# Designing an antibody Fv against a Caldibacillus debilis regulator

Target, a putative transcriptional regulator from Caldibacillus debilis: MGMGSRLRALRKENGWTIEITAQKLKLGISTYAGYEEERRTPSVPVLIKLSQLFGVSTDYLLGLTKERDIKRLEYDVSLYLTKSGLHWDGVPLTEEELRPIRNVLKLIAERKSRHL

Starting antibody Fv: VH: EVQLQESGPSLVKPSQTLSLTCSVTGDSITKRLWSWIRKFPGNKLEYMGYITYDGSASYHPSLKSRISITRDTSKNQYYLQLNSVTTEDTATYYCASFDGDVWGAGTTVTVSS VL: DIVLTQSPATLSVTPGDSVSLSCRASQSVDDDLHWYQQKSHESPRLLIKYANELESGIPSRFSGSGSGTDFTLSINSVETEDFGMYFCQQLGYTPSTFGGGTKLEIK

The target site spans helical residues Arg8, Arg11, Lys12, Ile18, Glu19, Ile29, Ser30, Thr31, Ala33, Gly34, Glu36 and Glu37, plus loop residues Thr17, Gly28, Arg39 and Arg40. Binder residues are marked heavy or light and numbered sequentially along each chain; CDRs are the antibody's binding loops. Each trial modifies the best design so far and is compared with it. All structures and outcomes here are computed, not measured.

## Light and heavy loops around target Ser30 and Glu19

Problem: Is the light p.Asp32Glu + light p.Tyr50Val variant predicted to hold the target more tightly?

Solution: Seemingly not; its grip loosens sharply. Light Asp32 (CDR-L1) hydrogen-bonds to target Ser30 and Thr31, while light Tyr50 (CDR-L2) bonds to the Ser30 backbone and rests against Arg40. Glutamate may overreach, and valine lacks both ring and hydroxyl. The variant has no reliable pose, and the two effects cannot be separated.

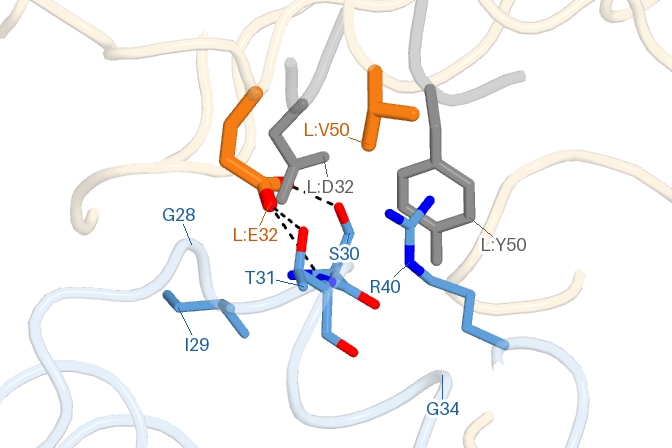
Light p.Asp32Glu + light p.Tyr50Val near target Ser30, Thr31 and Arg40, with old side chains gray, new ones orange and target residues blue. Throughout, dashed lines are the polar contacts of just the one model drawn; the text counts only contacts that most of the models share.

Problem: Describe how heavy p.Tyr50His + light p.Asp31Trp + light p.Asp32Ser changes predicted binding.

Solution: The variant is expected to bind far more weakly, and cannot be placed reliably. Heavy Tyr50 (CDR-H2) hydrogen-bonds to target Glu19, and light Asp31 (CDR-L1) forms a salt bridge with Arg40. Tryptophan cannot supply that charge, and serine may replace the bonds of light Asp32 poorly. Any of the three could be responsible.

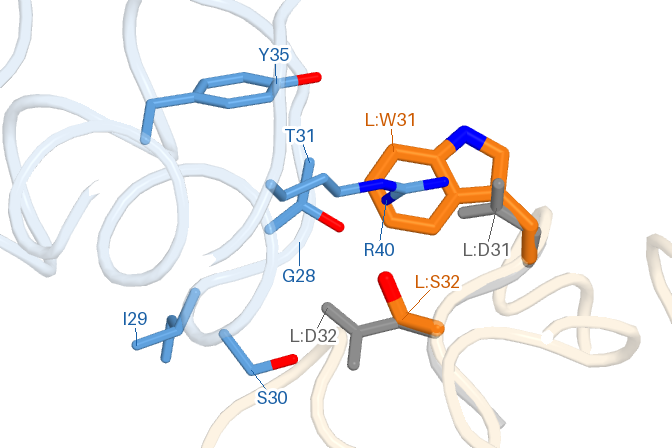
Light p.Asp32Ser + light p.Asp31Trp, laid onto the earlier pose, near target Ser30, Thr31 and Arg40.

Problem: True or false: heavy p.Ser58Tyr + heavy p.Phe98Gln + light p.Tyr50Trp weakens predicted binding.

Solution: True, modelled binding becomes weaker. Heavy position 58 (CDR-H2) trades its hydrogen bond to target Glu19 for packing. Heavy Phe98 (CDR-H3) sits against target Ser30 and Ala33, which glutamine only grazes. Light Trp50 reaches additional residues, Gly34 and Arg39, but that apparently fails to offset the losses.

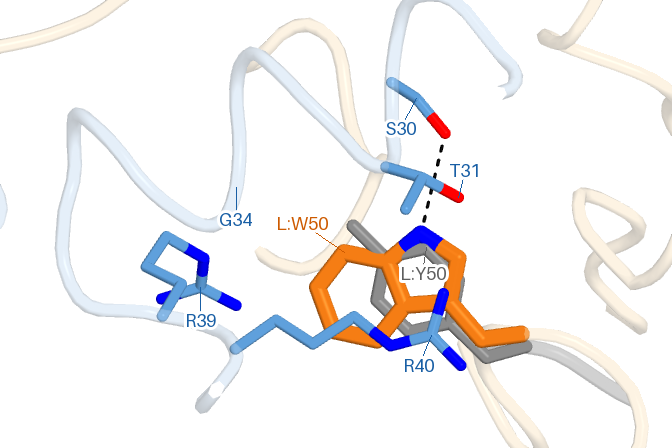
Light p.Tyr50Trp beside target Ser30, Thr31, Gly34, Arg39 and Arg40.

## The CDR-H1 and CDR-H2 surface

Problem: In your opinion, does heavy p.Tyr53Phe push predicted affinity up or down?

Solution: Up, by prediction, and it becomes the best design so far. Heavy Tyr53 (CDR-H2) hydrogen-bonds to target Arg8 and packs against Arg8, Ile18 and Glu37. Phenylalanine gives up the bond and lies against Arg8, Glu36 and Glu37. The hydroxyl may cost more to strip of water than its bond repays.

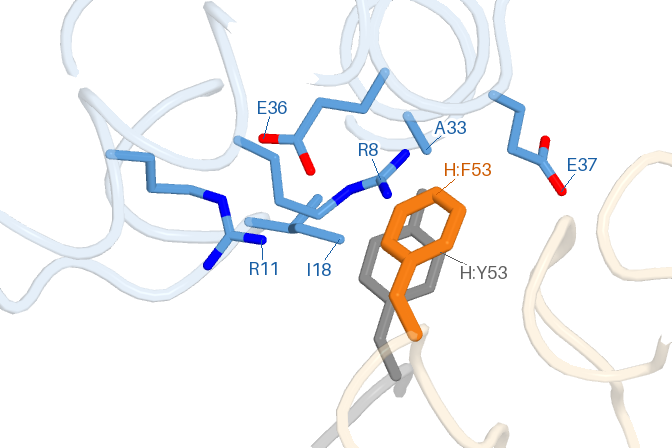
Heavy p.Tyr53Phe among target Arg8, Ile18, Glu36 and Glu37.

Problem: Is heavy p.Thr52Asp predicted to be a gain-of-affinity substitution?

Solution: No, computed affinity is about unchanged, and it is set aside. Like the threonine, heavy Asp52 (CDR-H2) touches target Ile18. It adds a salt bridge with Arg11 but also approaches the negative Glu36, so attraction and repulsion may cancel.

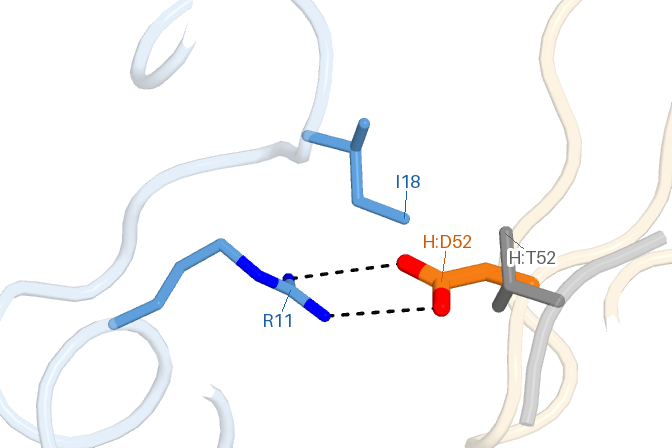
Heavy p.Thr52Asp beside target Arg11 and Ile18.

Problem: Does the heavy p.Arg32Lys + heavy p.Asp54Ala variant grip more tightly in the model?

Solution: Seemingly not; its predicted grip is much looser, with no dependable pose. Heavy Arg32 (CDR-H1) lies against target Arg39 despite their like charges, and heavy Asp54 (CDR-H2) only brushes Lys12. Arginine's flat tip can stack as lysine's cannot, but these contacts hardly explain so large a loss.

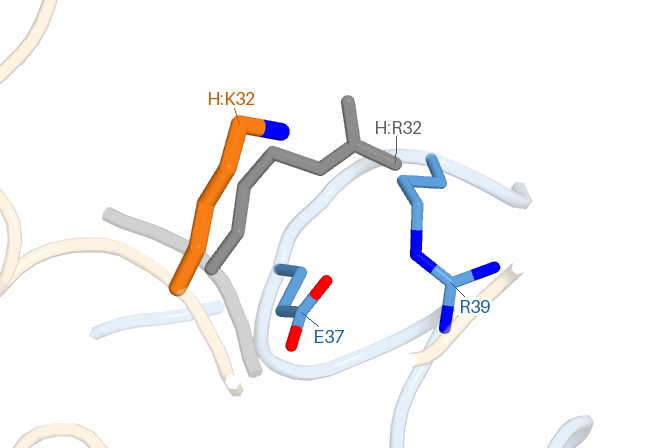
Heavy p.Arg32Lys near target Glu37 and Arg39.

## The light chain at target Ser30

Problem: Describe the predicted binding of the light p.Asp32Tyr variant.

Solution: It is expected to bind far more weakly, and no convincing pose emerges. Light Asp32 hydrogen-bonds to both the side chain and backbone of target Ser30. This substitution stands alone, so the position clearly matters: a compact carboxylate probably fits where a bulky ring cannot.

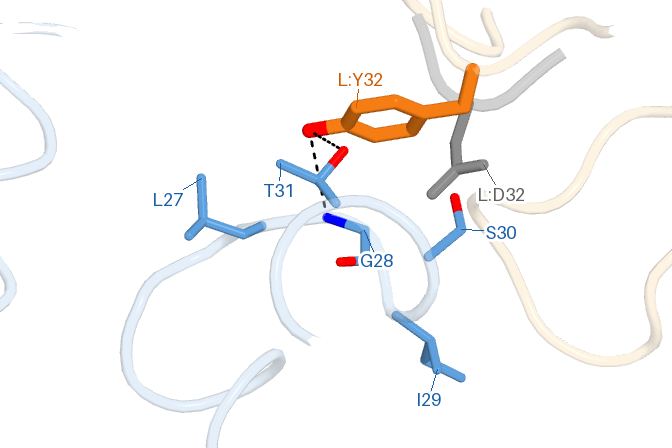
Light p.Asp32Tyr near target Gly28, Ile29, Ser30 and Thr31.

Problem: True or false: light p.Tyr50Arg makes the Fv a weaker predicted binder.

Solution: True, it is modelled as weaker. Arginine packs against target Thr31 and Arg40, but loses tyrosine's bond to the Ser30 backbone and brings positive charge near Arg40. Backbone bonds from light Leu91 and Gly92 (CDR-L3) to target Ser30 and Ile29 also vanish, suggesting that the tyrosine helps seat the light chain.

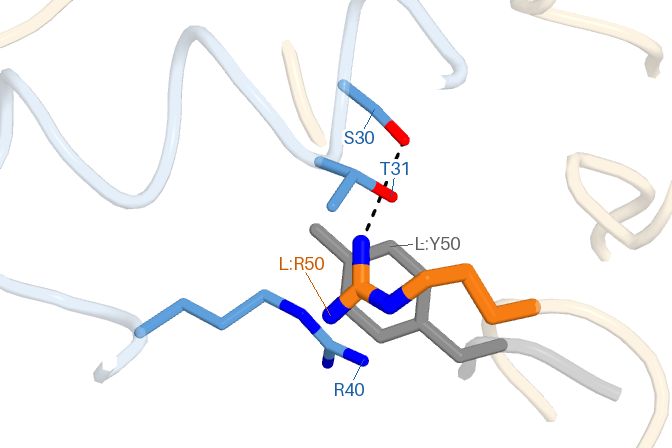
Light p.Tyr50Arg beside target Ser30, Thr31 and Arg40.

## The heavy loops and neighbouring light residues

Problem: Would you say heavy p.Leu33Asn + heavy p.Asp99Leu moves predicted affinity up or down?

Solution: Up in the model, and both are carried forward. Heavy Asp99 (CDR-H3) pairs with target Arg39 but sits near the negative Glu37. Leucine removes both charge interactions and packs against Ser30, Ala33, Glu37 and Arg39. Heavy Asn33 (CDR-H1) only skims Ile18 and Glu37, which its predecessor packed against. Heavy Leu99 is the likelier source of the gain, though it is not tested alone.

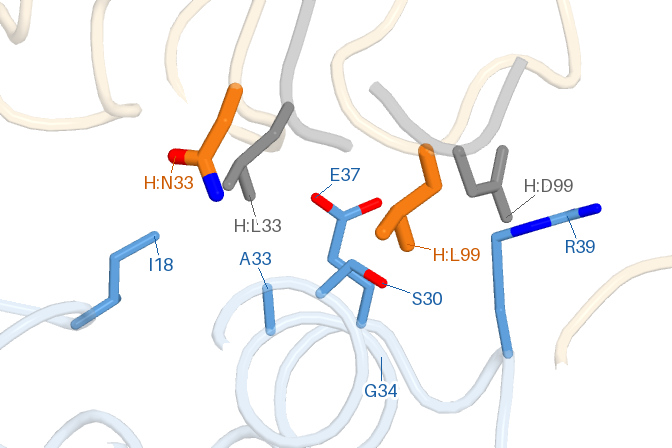
Heavy p.Asp99Leu + heavy p.Leu33Asn against target Ile18, Ala33, Glu37 and Arg39.

Problem: Is heavy p.Phe98Asn + light p.Asp31Glu + light p.Lys49Trp a predicted gain in affinity?

Solution: No, it greatly reduces computed affinity and leaves the pose uncertain. Heavy Phe98 now covers target Ile18, Ile29, Ser30 and Ala33, a mostly nonpolar patch that asparagine probably suits poorly. Light Lys49, in the framework, bonds to the target Arg39 backbone, where tryptophan may crowd. Light Glu31 keeps the charge that pairs with Arg40.

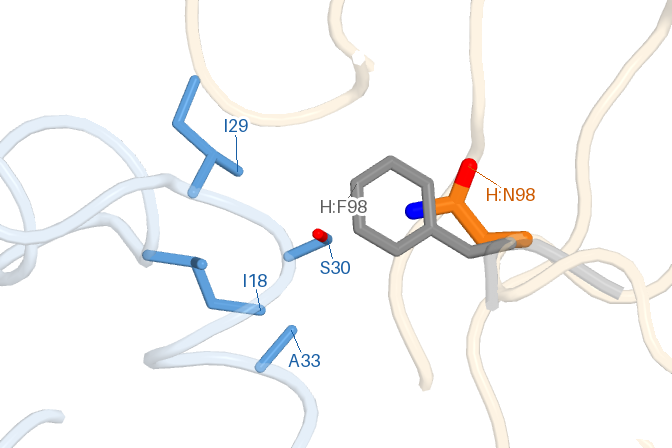
Heavy p.Phe98Asn near target Ile18, Ile29, Ser30 and Ala33.

Problem: Is the heavy p.Thr52Asp + heavy p.Phe53Leu + light p.Asp31Glu variant expected to hold on more tightly?

Solution: Seemingly yes, and all three join the best design so far. Heavy Leu53 keeps the ring's packing on target Arg8 and Lys12, light Glu31 keeps the Arg40 salt bridge, and heavy Asp52 merely grazes Thr17 and Ile18. The unchanged heavy Asp54 gains a salt bridge with target Arg11, so the loop may settle better, but no single substitution can take the credit.

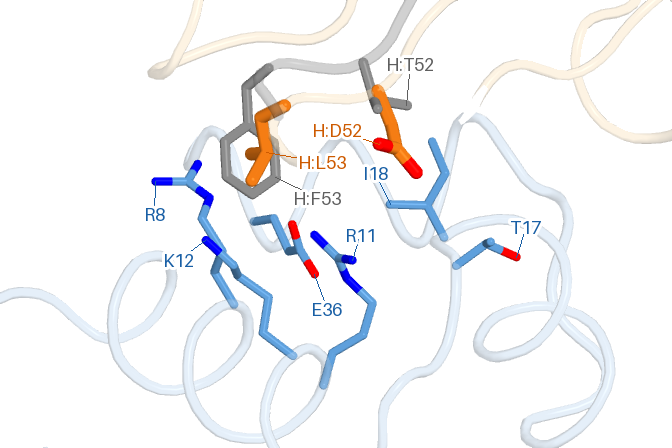
Heavy p.Phe53Leu + heavy p.Thr52Asp near target Arg8, Arg11, Lys12 and Ile18.

Problem: Describe what heavy p.Phe98Tyr + light p.Asp32Ser does to predicted binding.

Solution: The variant is modelled to bind far more weakly. Heavy Tyr98 still covers target Ile18, Ile29 and Ala33. Light Ser32 still bonds to Ser30 and Thr31, but loses the Thr31 backbone bond and the packing on Gly28. That loss or a buried tyrosine hydroxyl may hurt, though the contacts change little for such a drop.

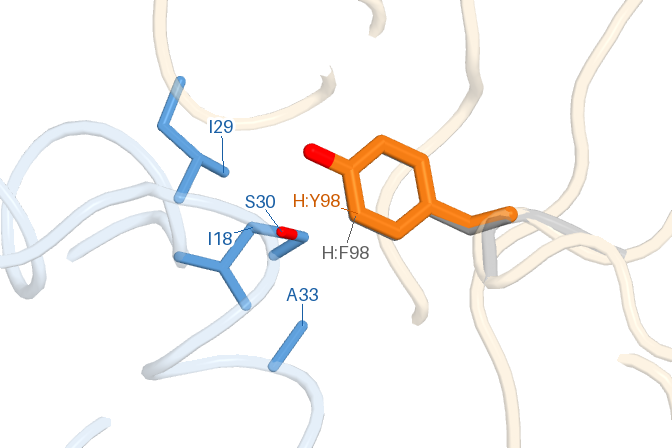
Heavy p.Phe98Tyr against target Ile18, Ile29, Ser30 and Ala33.

Problem: True or false: heavy p.Tyr50Ile + heavy p.Leu99Lys + light p.Leu91Phe gives a weaker predicted binder.

Solution: True, it is computed to be much weaker, without a trustworthy pose. Heavy Tyr50 rests on target Ile18, which isoleucine may not reach. Heavy Lys99 would put charge into a packed spot beside target Arg39, and a ring at light position 91 could disturb the backbone bonds to Ser30. Each is a plausible cause.

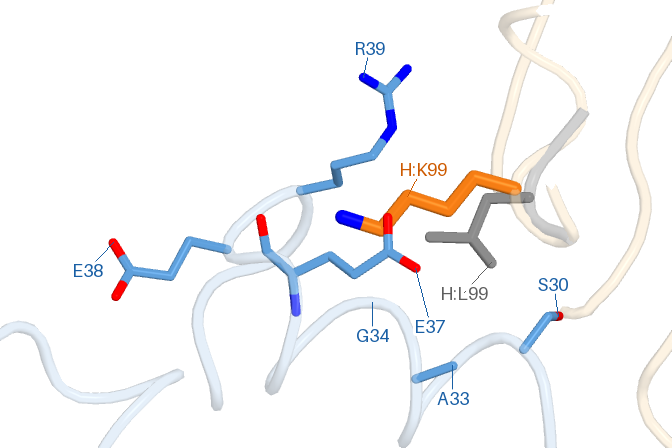
Heavy p.Leu99Lys, laid onto the earlier pose, near target Ala33, Glu37 and Arg39.

Problem: What is your view: does heavy p.Arg32Met + heavy p.Phe98Trp send predicted affinity up or down?

Solution: Far down, in the model. Heavy Arg32 by now forms a salt bridge with target Glu37, which methionine cannot make. Heavy Trp98 gains Ser30 but leaves Ile18, while heavy Tyr50 loses Ile18 and heavy Leu99 loses Ser30 and Ala33. The larger ring may push its neighbours away, compounding the lost charge.

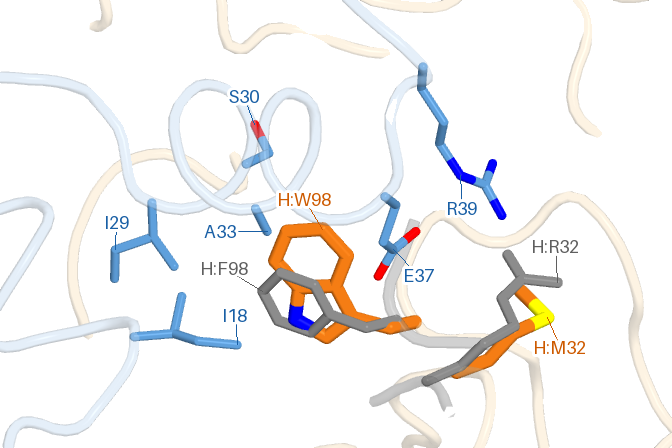
Heavy p.Phe98Trp + heavy p.Arg32Met near target Ile18, Ile29, Ala33, Glu37 and Arg39.

## Around target Glu19 and light CDR-L2

Problem: Is light p.Asn52Thr + light p.Thr94Asn predicted to gain affinity?

Solution: No, computed affinity is essentially unchanged, and neither is kept. Light position 52 (CDR-L2) has no lasting target contact either way. Light Thr94 (CDR-L3) hydrogen-bonds to target Glu19, whereas asparagine only brushes Glu19 and Ile29, so that bond seems to add little.

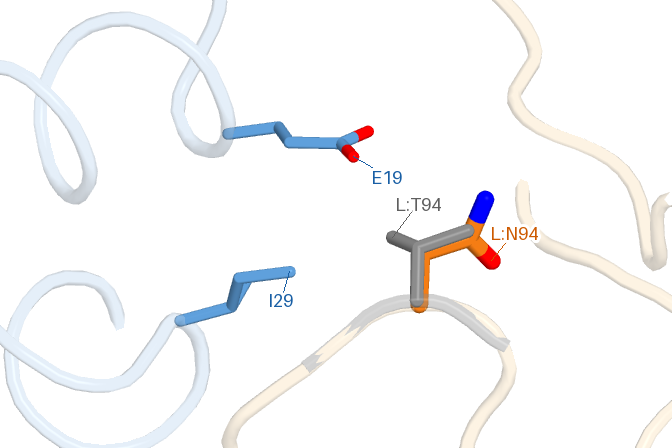
Light p.Thr94Asn near target Glu19 and Ile29.

Problem: Does the heavy p.Tyr50Arg variant have a tighter predicted hold?

Solution: Seemingly not; its modelled grip slackens greatly. Tyrosine packs on target Ile18, but arginine only skims Gly15, Trp16 and Ile20. Heavy Phe98 also loses Ile18, and light His34 loses its bond to Ser30. The ring appears to support the whole arrangement.

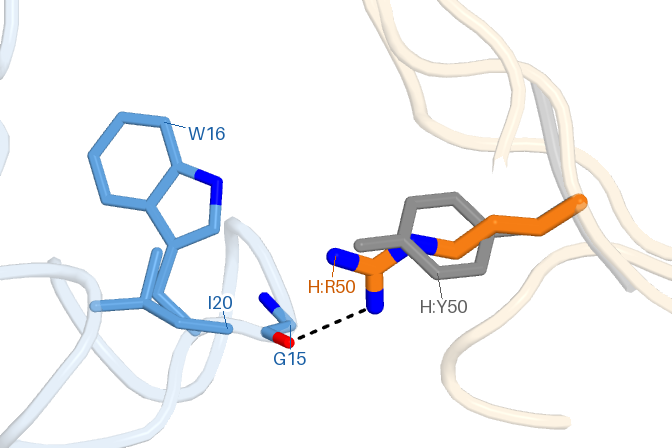
Heavy p.Tyr50Arg near target Gly15, Trp16 and Ile20, with the old binder laid onto the new pose.

Problem: Describe the predicted binding of light p.Asn52Thr alone.

Solution: It is expected to bind much as the best design so far does, and is not adopted. Neither side chain steadily touches the target, which probably explains the indifference.

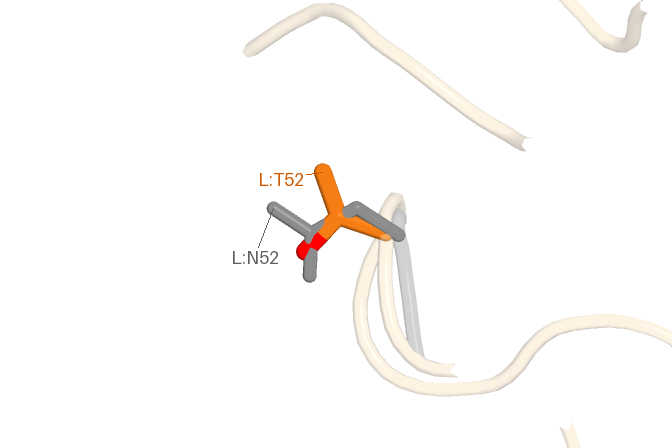
Light p.Asn52Thr, with no target residue close enough to draw.

Problem: True or false: light p.Lys49Arg weakens predicted binding.

Solution: False; computed binding barely shifts, and lysine stays. Both side chains hold a positive charge near target Arg39, so any repulsion presumably persists.

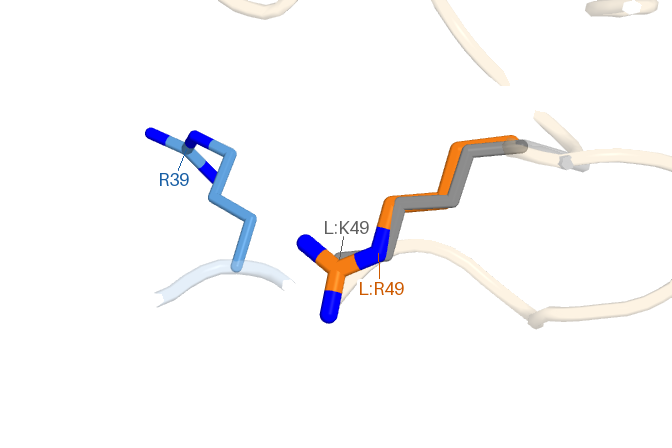
Light p.Lys49Arg beside target Arg39.

## The resulting interface

The best design overall carries heavy p.Leu33Asn + heavy p.Thr52Asp + heavy p.Tyr53Leu + heavy p.Asp99Leu + light p.Asp31Glu. It is predicted to bind far better than the start, with a confidently modelled interface.

Its sequence: VH: EVQLQESGPSLVKPSQTLSLTCSVTGDSITKRNWSWIRKFPGNKLEYMGYIDLDGSASYHPSLKSRISITRDTSKNQYYLQLNSVTTEDTATYYCASFLGDVWGAGTTVTVSS VL: DIVLTQSPATLSVTPGDSVSLSCRASQSVDEDLHWYQQKSHESPRLLIKYANELESGIPSRFSGSGSGTDFTLSINSVETEDFGMYFCQQLGYTPSTFGGGTKLEIK

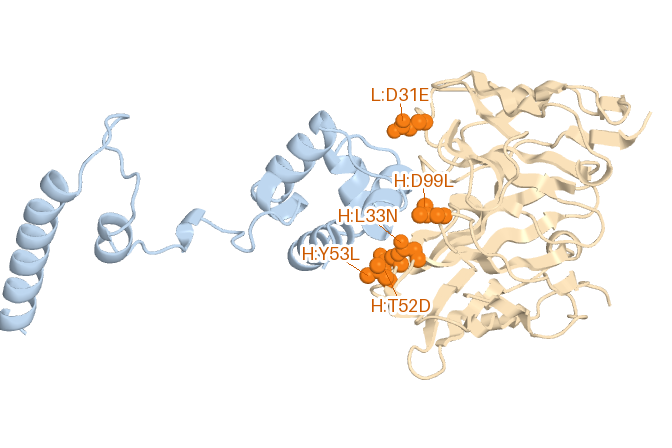
The whole final complex, with the target pale blue, the binder pale orange and side chains that differ from the start as orange spheres.

The predictions favor precise hydrogen bonding around target Ile29, Ser30 and Thr31, supplied by light Asp32, His34 and Tyr50 and the backbone of light Leu91 and Gly92. Beside this, they favor aromatic rings at heavy 50 and 98 over target Ile18, leucine at heavy 99 against Ala33 and Glu37, and a nonpolar side chain at heavy 53 against Arg8 and Lys12.

Complementary charges surround this core in the model. Heavy Asp54 meets target Arg11, heavy Asp101 and light Glu55 meet Arg39, light Glu31 and Glu53 meet Arg40, and heavy Arg32 meets Glu37.

The predictions argue against tyrosine at light 32 and arginine at position 50 of either chain. Every variant replacing light Asp32, either Tyr50, heavy Phe98 or heavy Arg32 fares worse, although most carry several substitutions. Conservative changes at light 49, 52 and 94 appear tolerated but bring no predicted gain.